# Designing a minibinder against a halobacterial output domain

The target was the Halobacterial output domain-containing protein from Actinomycetes bacterium.

Target sequence: MTEAREARLAHNESVFRTVNESINGIAIALGGDQPYEFICECSTSDCFERLVLTLAEYEHVRADGAYFLLAAGHEDIEVELVVETHDAYVIVEKDGVAGLAAHDADPRA

Starting binder sequence: DHSLERHIERVMKELHETLKRAARRTSSVREVVRIGLRFVRREFRRFRRRLERAGLGEDEFLRRVVGRAEISLLRAAVQLTRRILALQ

Backbone model:
Amino acid sequence: MTEAREARLAHNESVFRTVNESINGIAIALGGDQPYEFICECSTSDCFERLVLTLAEYEHVRADGAYFLLAAGHEDIEVELVVETHDAYVIVEKDGVAGLAAHDADPRA
Amino acid sequence: DHSLERHIERVMKELHETLKRAARRTSSVREVVRIGLRFVRREFRRFRRRLERAGLGEDEFLRRVVGRAEISLLRAAVQLTRRILALQ
């Protein structure tokens, strides 16, 4: 039950990743080194954080299909491993069943 | 310039209504966000085609402003979805 729920939440968070991928595609077409505002990929219902990353920083987040971009403090350590910590955001990895679901839903795979 | 502003206002209003209609049919964040994403992407594709027909498709300033507007509307689609579904 917990594992199935975690997989469903990872699929929901994967749609936020899909939105960020659309933002990234637009930003690449515009070019330049300026930062862009991405969304937090957490599953909380009231998250409205705007995360400011350059394209290079964002591409680093997408290094693995199980990596997600979260506002600092929005990680859930019960199901996520913090891979990197930055001032305003963290990169997390989903593990177990949630990690497999996230990797399968990776638009870059 | 005023054409882009009117486009953004229209798309934002229609996006909100589209997401509310979707949220009445489903509580799936994934499905409502996908509907919003498709809507925004389609509206900006249509707007860009209008600019191309007007000979403005290669105007660097307009490309940049339109791109940033689309990015803003994509973020808005997620934010509105979360808000709408949280009220249910």
């Amino acid at each position: 039950m917990t594992e199935a729920r975690e997989a469903r939440l990872a699929h929901n968070e994967s749609v936020f990743r899909t939105v960020n991928e659309s933002i990234n595609g637009i930003a690449i077409a515009l070019g330049g080194d300026q930062p862009y505002e991405f969304i937090c990929e957490c599953s909380t219902s009231d998250c409205f954080e705007r995360l400011v990353l350059t394209l290079a920083e964002y591409e680093h987040v997408r290094a693995d299909g199980a990596y997600f971009l979260l506002a600092a403090g929005h990680e859930d350590i019960e199901v996520e491993l913090v891979v990197e910590t930055h001032d305003a955001y963290v990169i997390v990895e989903k593990d177990g069943v949630a990690g497999l679901a996230a990797h399968d839903a990776d638009p870059r795979a | 310039d005023h054409s882009l502003e009117r486009h953004i206002e229209r798309v934002m209003k229609e996006l909100h209504e589209t997401l509310k209609r979707a949220a009445r049919r489903t509580s799936s964040v994934r499905e409502v966000v996908r509907i919003g994403l498709r809507f925004v992407r389609r509206e900006f594709r249509r707007f860009r085609r209008r600019l191309e027909r007007a000979g403005l498709g290669e105007d660097e300033f307009l490309r940049r402003v339109v791109g940033r507007a689309e990015i803003s509307l994509l973020r808005a689609a997620v934010q509105l979805t979360r808000r709408i579904l949280a009220l249910q």

All structures and binding effects described here were predicted by computer rather than measured.

## Trial 1: R64F + L74F

In the R64F + L74F variant, the predicted interaction was weaker than in the starting design. On binder helix 3, F74 kept leucine's contacts with target S22 and I23 and added I26, while position 64 still only grazed the target. New contacts also formed elsewhere, so the loss had no obvious explanation. The starting design remained the template, the best design so far and the base for further substitutions.

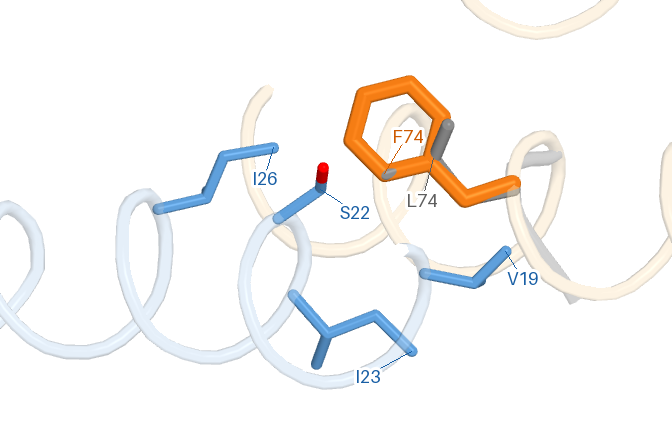
L74F, with the old side chain in gray, the new one in orange, and target V19, S22, I23 and I26 in blue. These views use one predicted model apiece and draw its polar contacts as dashes; the description keeps to bonds found in a majority of the models.

## Trial 2: R82T

Once R82T was introduced, predicted binding stayed about the same, and the template was kept. On helix 3, arginine had packed against target F16 and C47 and hydrogen-bonded to the target backbone at C40, C42 and C47. The much shorter threonine made no lasting contact. The binder also sat differently, so the tie did not show that arginine was dispensable in the original arrangement.

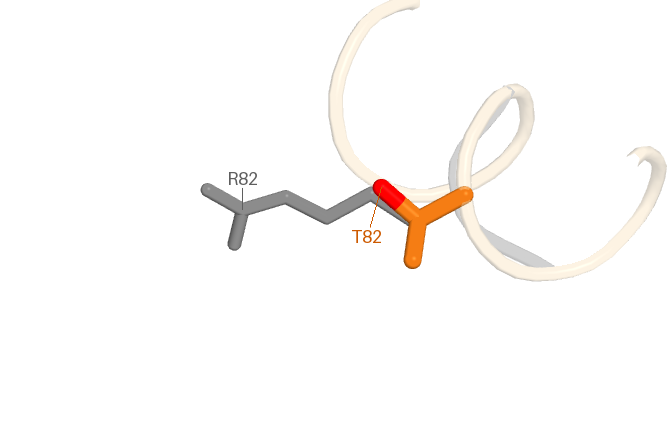
R82T, with the old binder laid onto the new pose and no target residue near enough to draw.

## Trial 3: L37I + R48F

The L37I + R48F change seemed to hurt predicted binding and was dropped. On helix 2, L37 had brushed target T18 and S22, whereas I37 packed against target V19. Binder position 48 made no steady contact with either side chain. The contacts did not explain the decline.

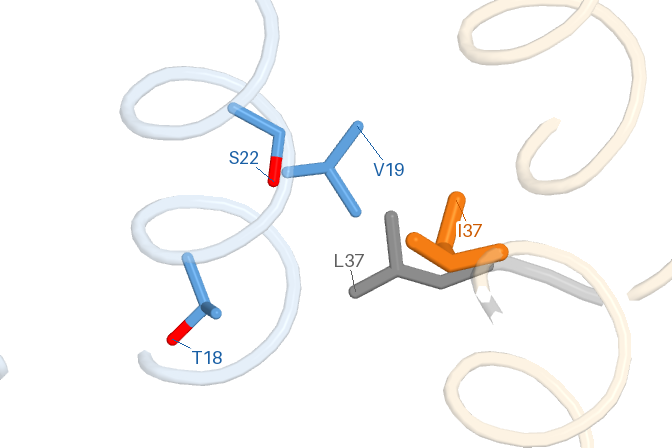
L37I beside target T18, V19 and S22.

## Trial 4: L74Y + V78P

When L74Y + V78P was applied, predicted binding fell sharply, and the binder could no longer be placed reliably. L74 had rested on target S22 and I23, and V78 on the target's hydrophobic F16, V19 and I39. Proline may have distorted helix 3, or the larger, more polar tyrosine may have fitted poorly.

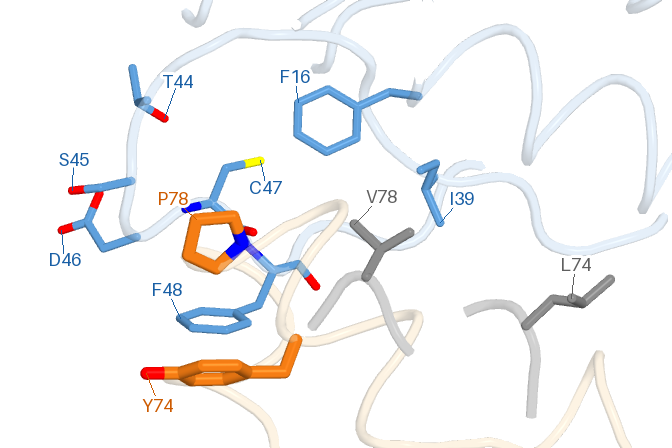
L74Y + V78P laid onto the template's pose, near target residues including F16, I39 and F48.

## Trial 5: E70R + R75K

Carrying E70R + R75K, the binder formed a far weaker predicted interaction than the template, with no dependable pose. E70 had packed against target I26, while R75 had touched target I39 and formed a salt bridge with target E37. The first substitution reversed a charge and the second shortened a positive side chain, but their effects could not be separated.

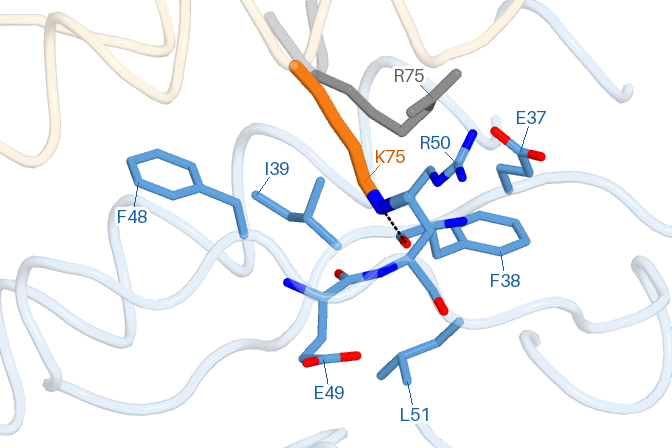
R75K among target residues including E37, I39 and R50.

## Trial 6: R30I + I71F

In the R30I + I71F variant, the modelled interaction was greatly weakened and its geometry uncertain. R30, on helix 2, had lain against target V15, and I71, on helix 3, among target I23, I26 and Y36. A rigid phenyl ring may have been too bulky there, though losing the arginine could also have mattered.

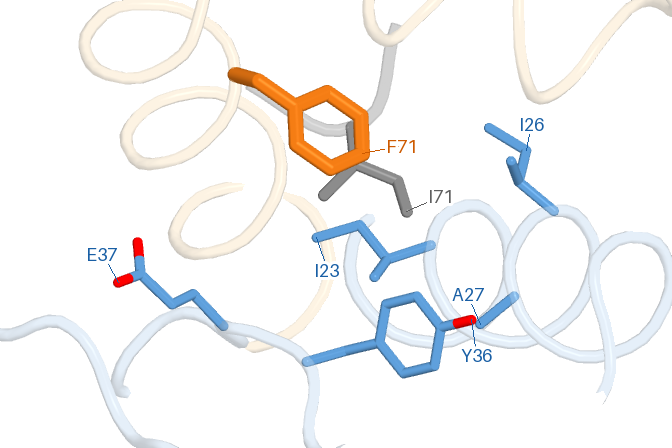
I71F laid onto the template's pose, near target residues including I23, I26 and Y36.

## Trial 7: R41L + E70D

Once R41L + E70D was introduced, the computed interaction weakened severely, leaving no trustworthy complex. R41 and E70 had both packed against target I26, from helices 2 and 3 respectively. Long charged side chains can cover a hydrophobic residue with their carbon stems, and the shorter replacements perhaps lacked the reach.

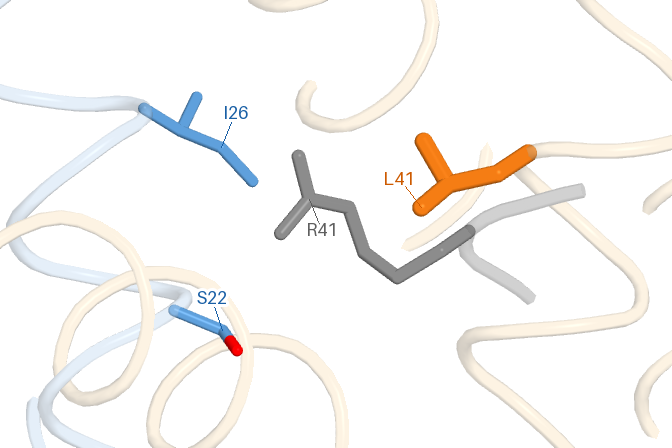
R41L laid onto the template's pose, beside target S22 and I26.

## Trial 8: V29L + E70D

The V29L + E70D change seemed to hurt predicted binding badly, and the binder's placement became uncertain. V29, on helix 2, had touched target F16, and E70 target I26. A second large loss involving E70D cast suspicion on aspartate, although it was never tested alone.

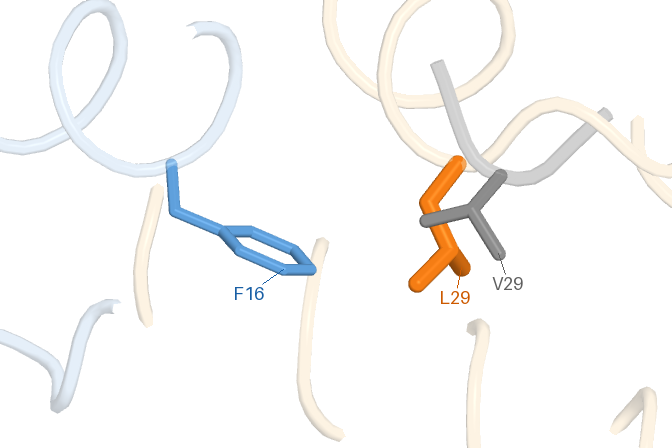
V29L laid onto the template's pose, beside target F16.

## Trial 9: E70P

With E70P applied, expected binding dropped steeply, and no convincing pose emerged. The substitution removed the glutamate that had leaned on target I26. Proline also lacks the amide hydrogen used in helical hydrogen bonds, so it may have disturbed helix 3 as well.

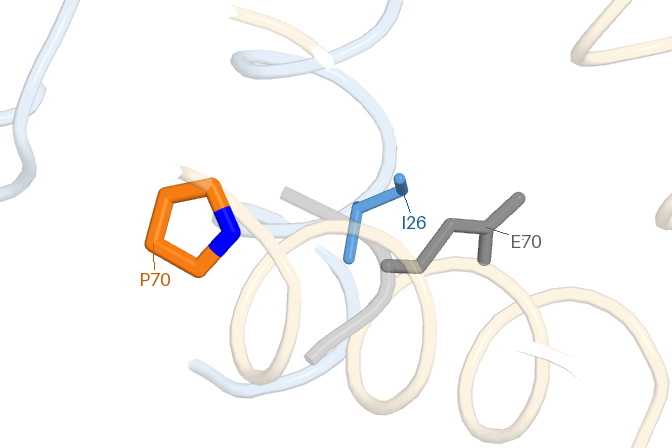
E70P laid onto the template's pose, beside target I26.

## Trial 10: R75P

Carrying R75P, the binder was predicted to interact far more weakly than the template, without a reliable bound arrangement. Proline could not reproduce arginine's salt bridge to target E37 and was unlikely to match its packing on target I39. It may also have kinked the helix that carried most of the interface.

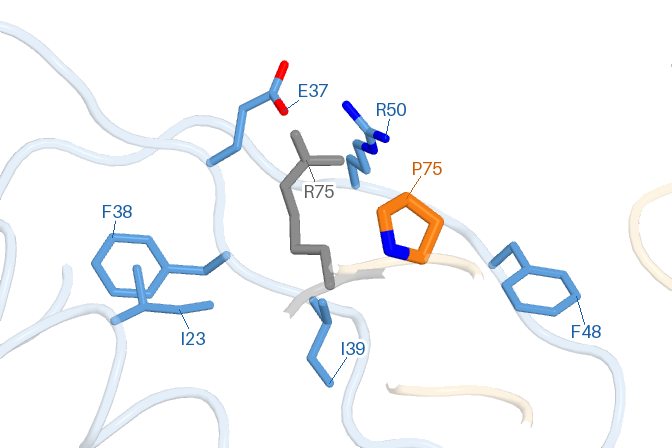
R75P among target residues including I23, E37, I39 and R50.

## Trial 11: R68T + V78I

In the R68T + V78I variant, the predicted interaction was much weaker, and the pose was unresolved. On helix 3, R68 had lain against target Y36, and V78 against target F16, V19 and I39. Threonine may have been too short, or isoleucine's extra carbon may have crowded a snug site.

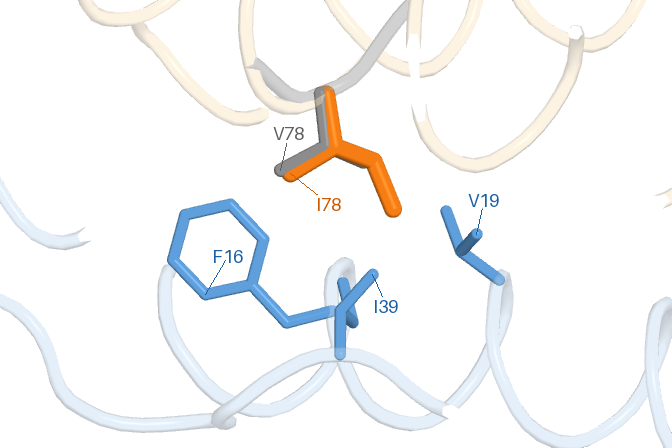
V78I laid onto the template's pose, beside target F16, V19 and I39.

## Trial 12: R34F

Once R34F was introduced, the predicted interaction strengthened, and this variant became the template. On helix 2, arginine had only skimmed target V15, whereas phenylalanine packed against it. A nonpolar ring probably covered this hydrophobic spot on the target helix better than a flexible, charged side chain. Elsewhere, binder R64 gained a hydrogen bond to the backbone of target L30.

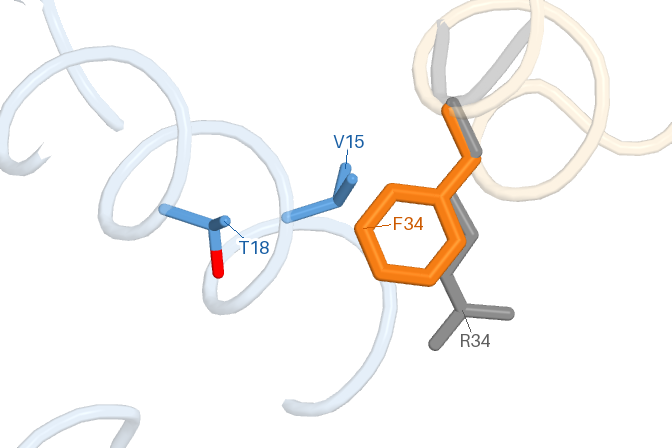
R34F beside target V15 and T18.

## Trial 13: R64I + L74S

The R64I + L74S change seemed to do great harm to computed binding, leaving no credible pose. Isoleucine's side chain could not hydrogen-bond to the backbone of target L30 as arginine could, and small, polar serine offered little to replace leucine's packing on target S22 and I23. Either loss could have been responsible.

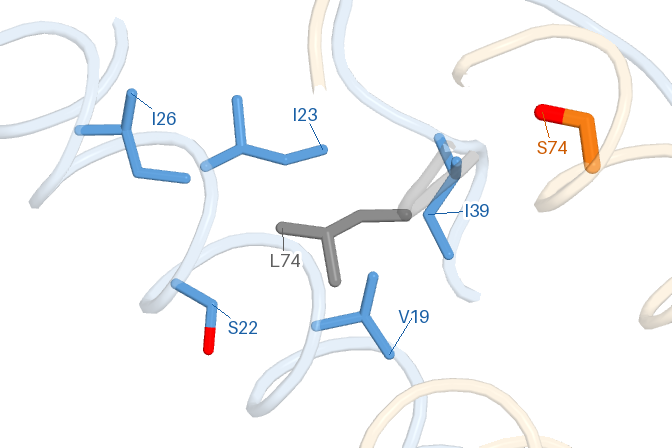
L74S laid onto the template's pose, near target residues including V19, S22 and I23.

## Trial 14: V33F + G67F

When V33F + G67F was applied, predicted binding went down sharply and the binder changed position. On helix 2, V33 had packed against target V15, but F33 found no steady partner. On helix 3, G67 had just grazed target I26 and L30, while F67 landed on target F48. The shift suggested that the original arrangement lacked room for one or both rings.

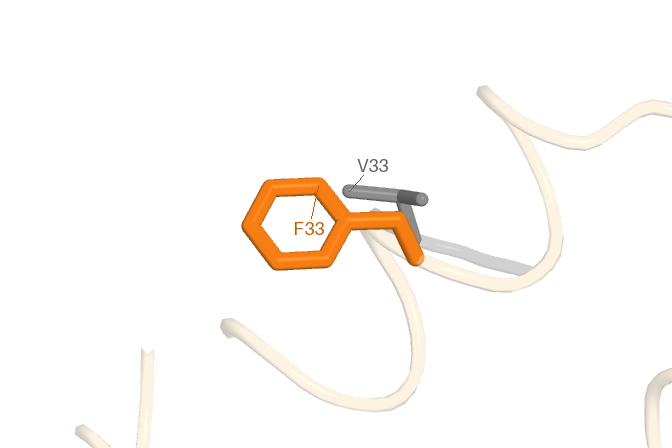
V33F, with the old binder laid onto the new pose and no target residue near enough to draw.

## Trial 15: I8V + V29I

Carrying I8V + V29I, the binder formed a stronger predicted interaction than the template, and both substitutions were kept. I29 retained valine's contact with target F16 and also reached target N12, while position 8, on helix 1, stayed out of the interface. Isoleucine adds a carbon while keeping valine's branching near the backbone, which plausibly extended the existing fit. An indirect contribution from I8V remained possible.

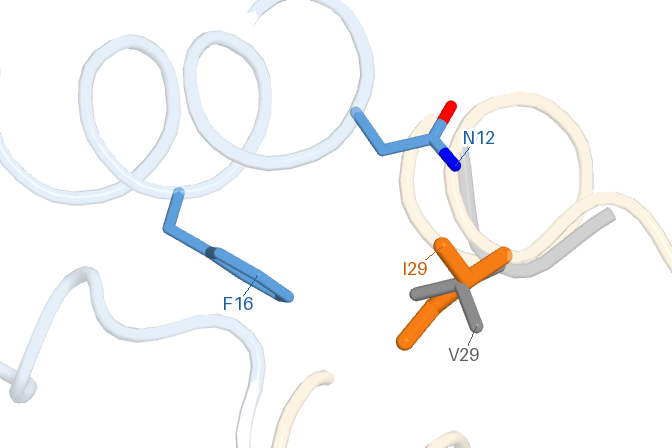
V29I beside target N12 and F16.

## Trial 16: E70K

In the E70K variant, the modelled interaction was drastically weakened, with no dependable placement. Lysine has a long carbon stem that might have replaced glutamate's packing on target I26, so length alone seemed insufficient. The negative charge may have mattered in this arginine-rich binder, although the target contacts did not show why.

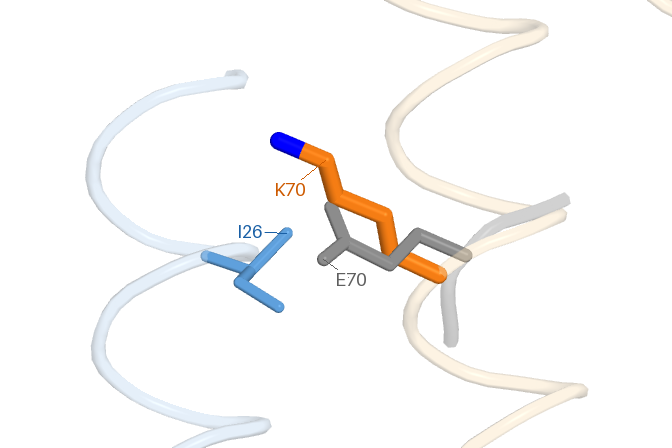
E70K beside target I26.

## Trial 17: L37M + R75I

Once L37M + R75I was introduced, the predicted interaction strengthened, and the pair joined the template. Where leucine had only brushed target T18 and S22, flexible M37 packed against target T18 and V19. I75 gave up the salt bridge to target E37 but kept packing on target E37, I39 and R50 and added I23. It also removed a positive charge beside target R50, which may have relieved repulsion.

Nearby, binder Q79 gained a hydrogen bond to target R50, while binder R82 lost its bond to the backbone of target C40 and picked up packing on target F48. Neither substitution could be credited alone.

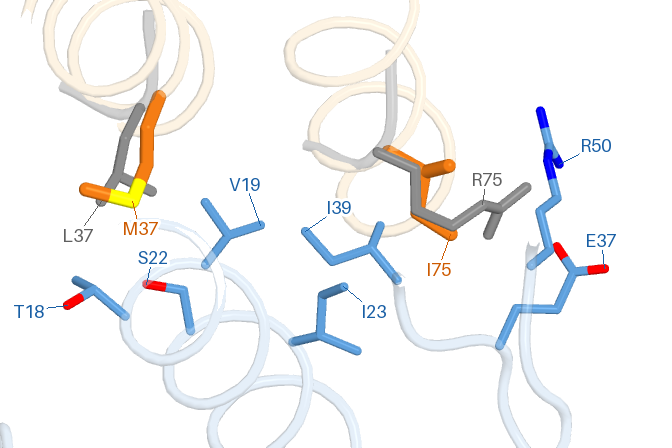
L37M + R75I among target residues including T18, V19, I23, E37, I39 and R50.

## The final design and what this target wants

The best design came from trial 17 and carried I8V + V29I + R34F + L37M + R75I. It was predicted to bind far better than the starting design, with a confidently modelled interface.

Final binder sequence: DHSLERHVERVMKELHETLKRAARRTSSIREVVFIGMRFVRREFRRFRRRLERAGLGEDEFLRRVVGRAEISLLIAAVQLTRRILALQ

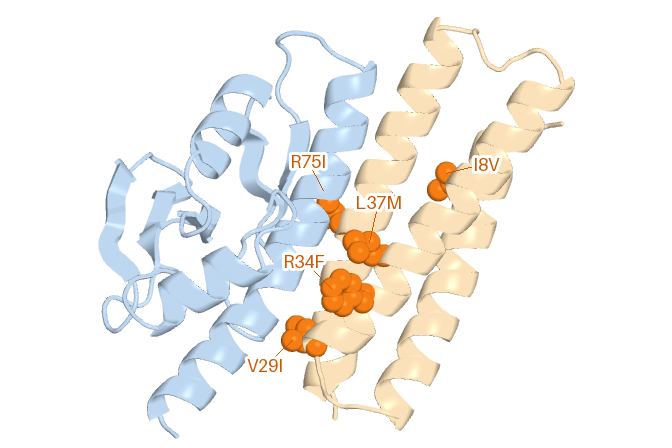
The final complex, with the target in pale blue, the binder in pale orange and the substituted side chains as orange spheres.

The predictions favored two binder helices covering the target's largely hydrophobic stripe of V15, F16, V19, I23 and I26. On helix 2, that meant isoleucine at 29 against target F16, compact valine at 33 and phenylalanine at 34 against target V15, and methionine at 37 against target T18 and V19. On helix 3, aliphatic I71, L74, I75 and V78 covered the stripe and the strand residues Y36 and I39 of the target.

Around that core, the favored design kept long polar side chains. Binder R41 and E70 lay against target I26, while binder R63, R64, Q79 and R82 hydrogen-bonded to the target backbone. Every variant that replaced E70 fared far worse, making glutamate the safest choice there.

The predictions argued against proline in helix 3. Less conclusively, since these changes came in pairs, they disfavored aromatic rings at binder positions 33, 67, 71 and 74, serine at 74 and extra bulk at 78. Overall, they favored adding nonpolar contact where the fit was loose, with an uncharged side chain facing target R50 and helix 3 left intact.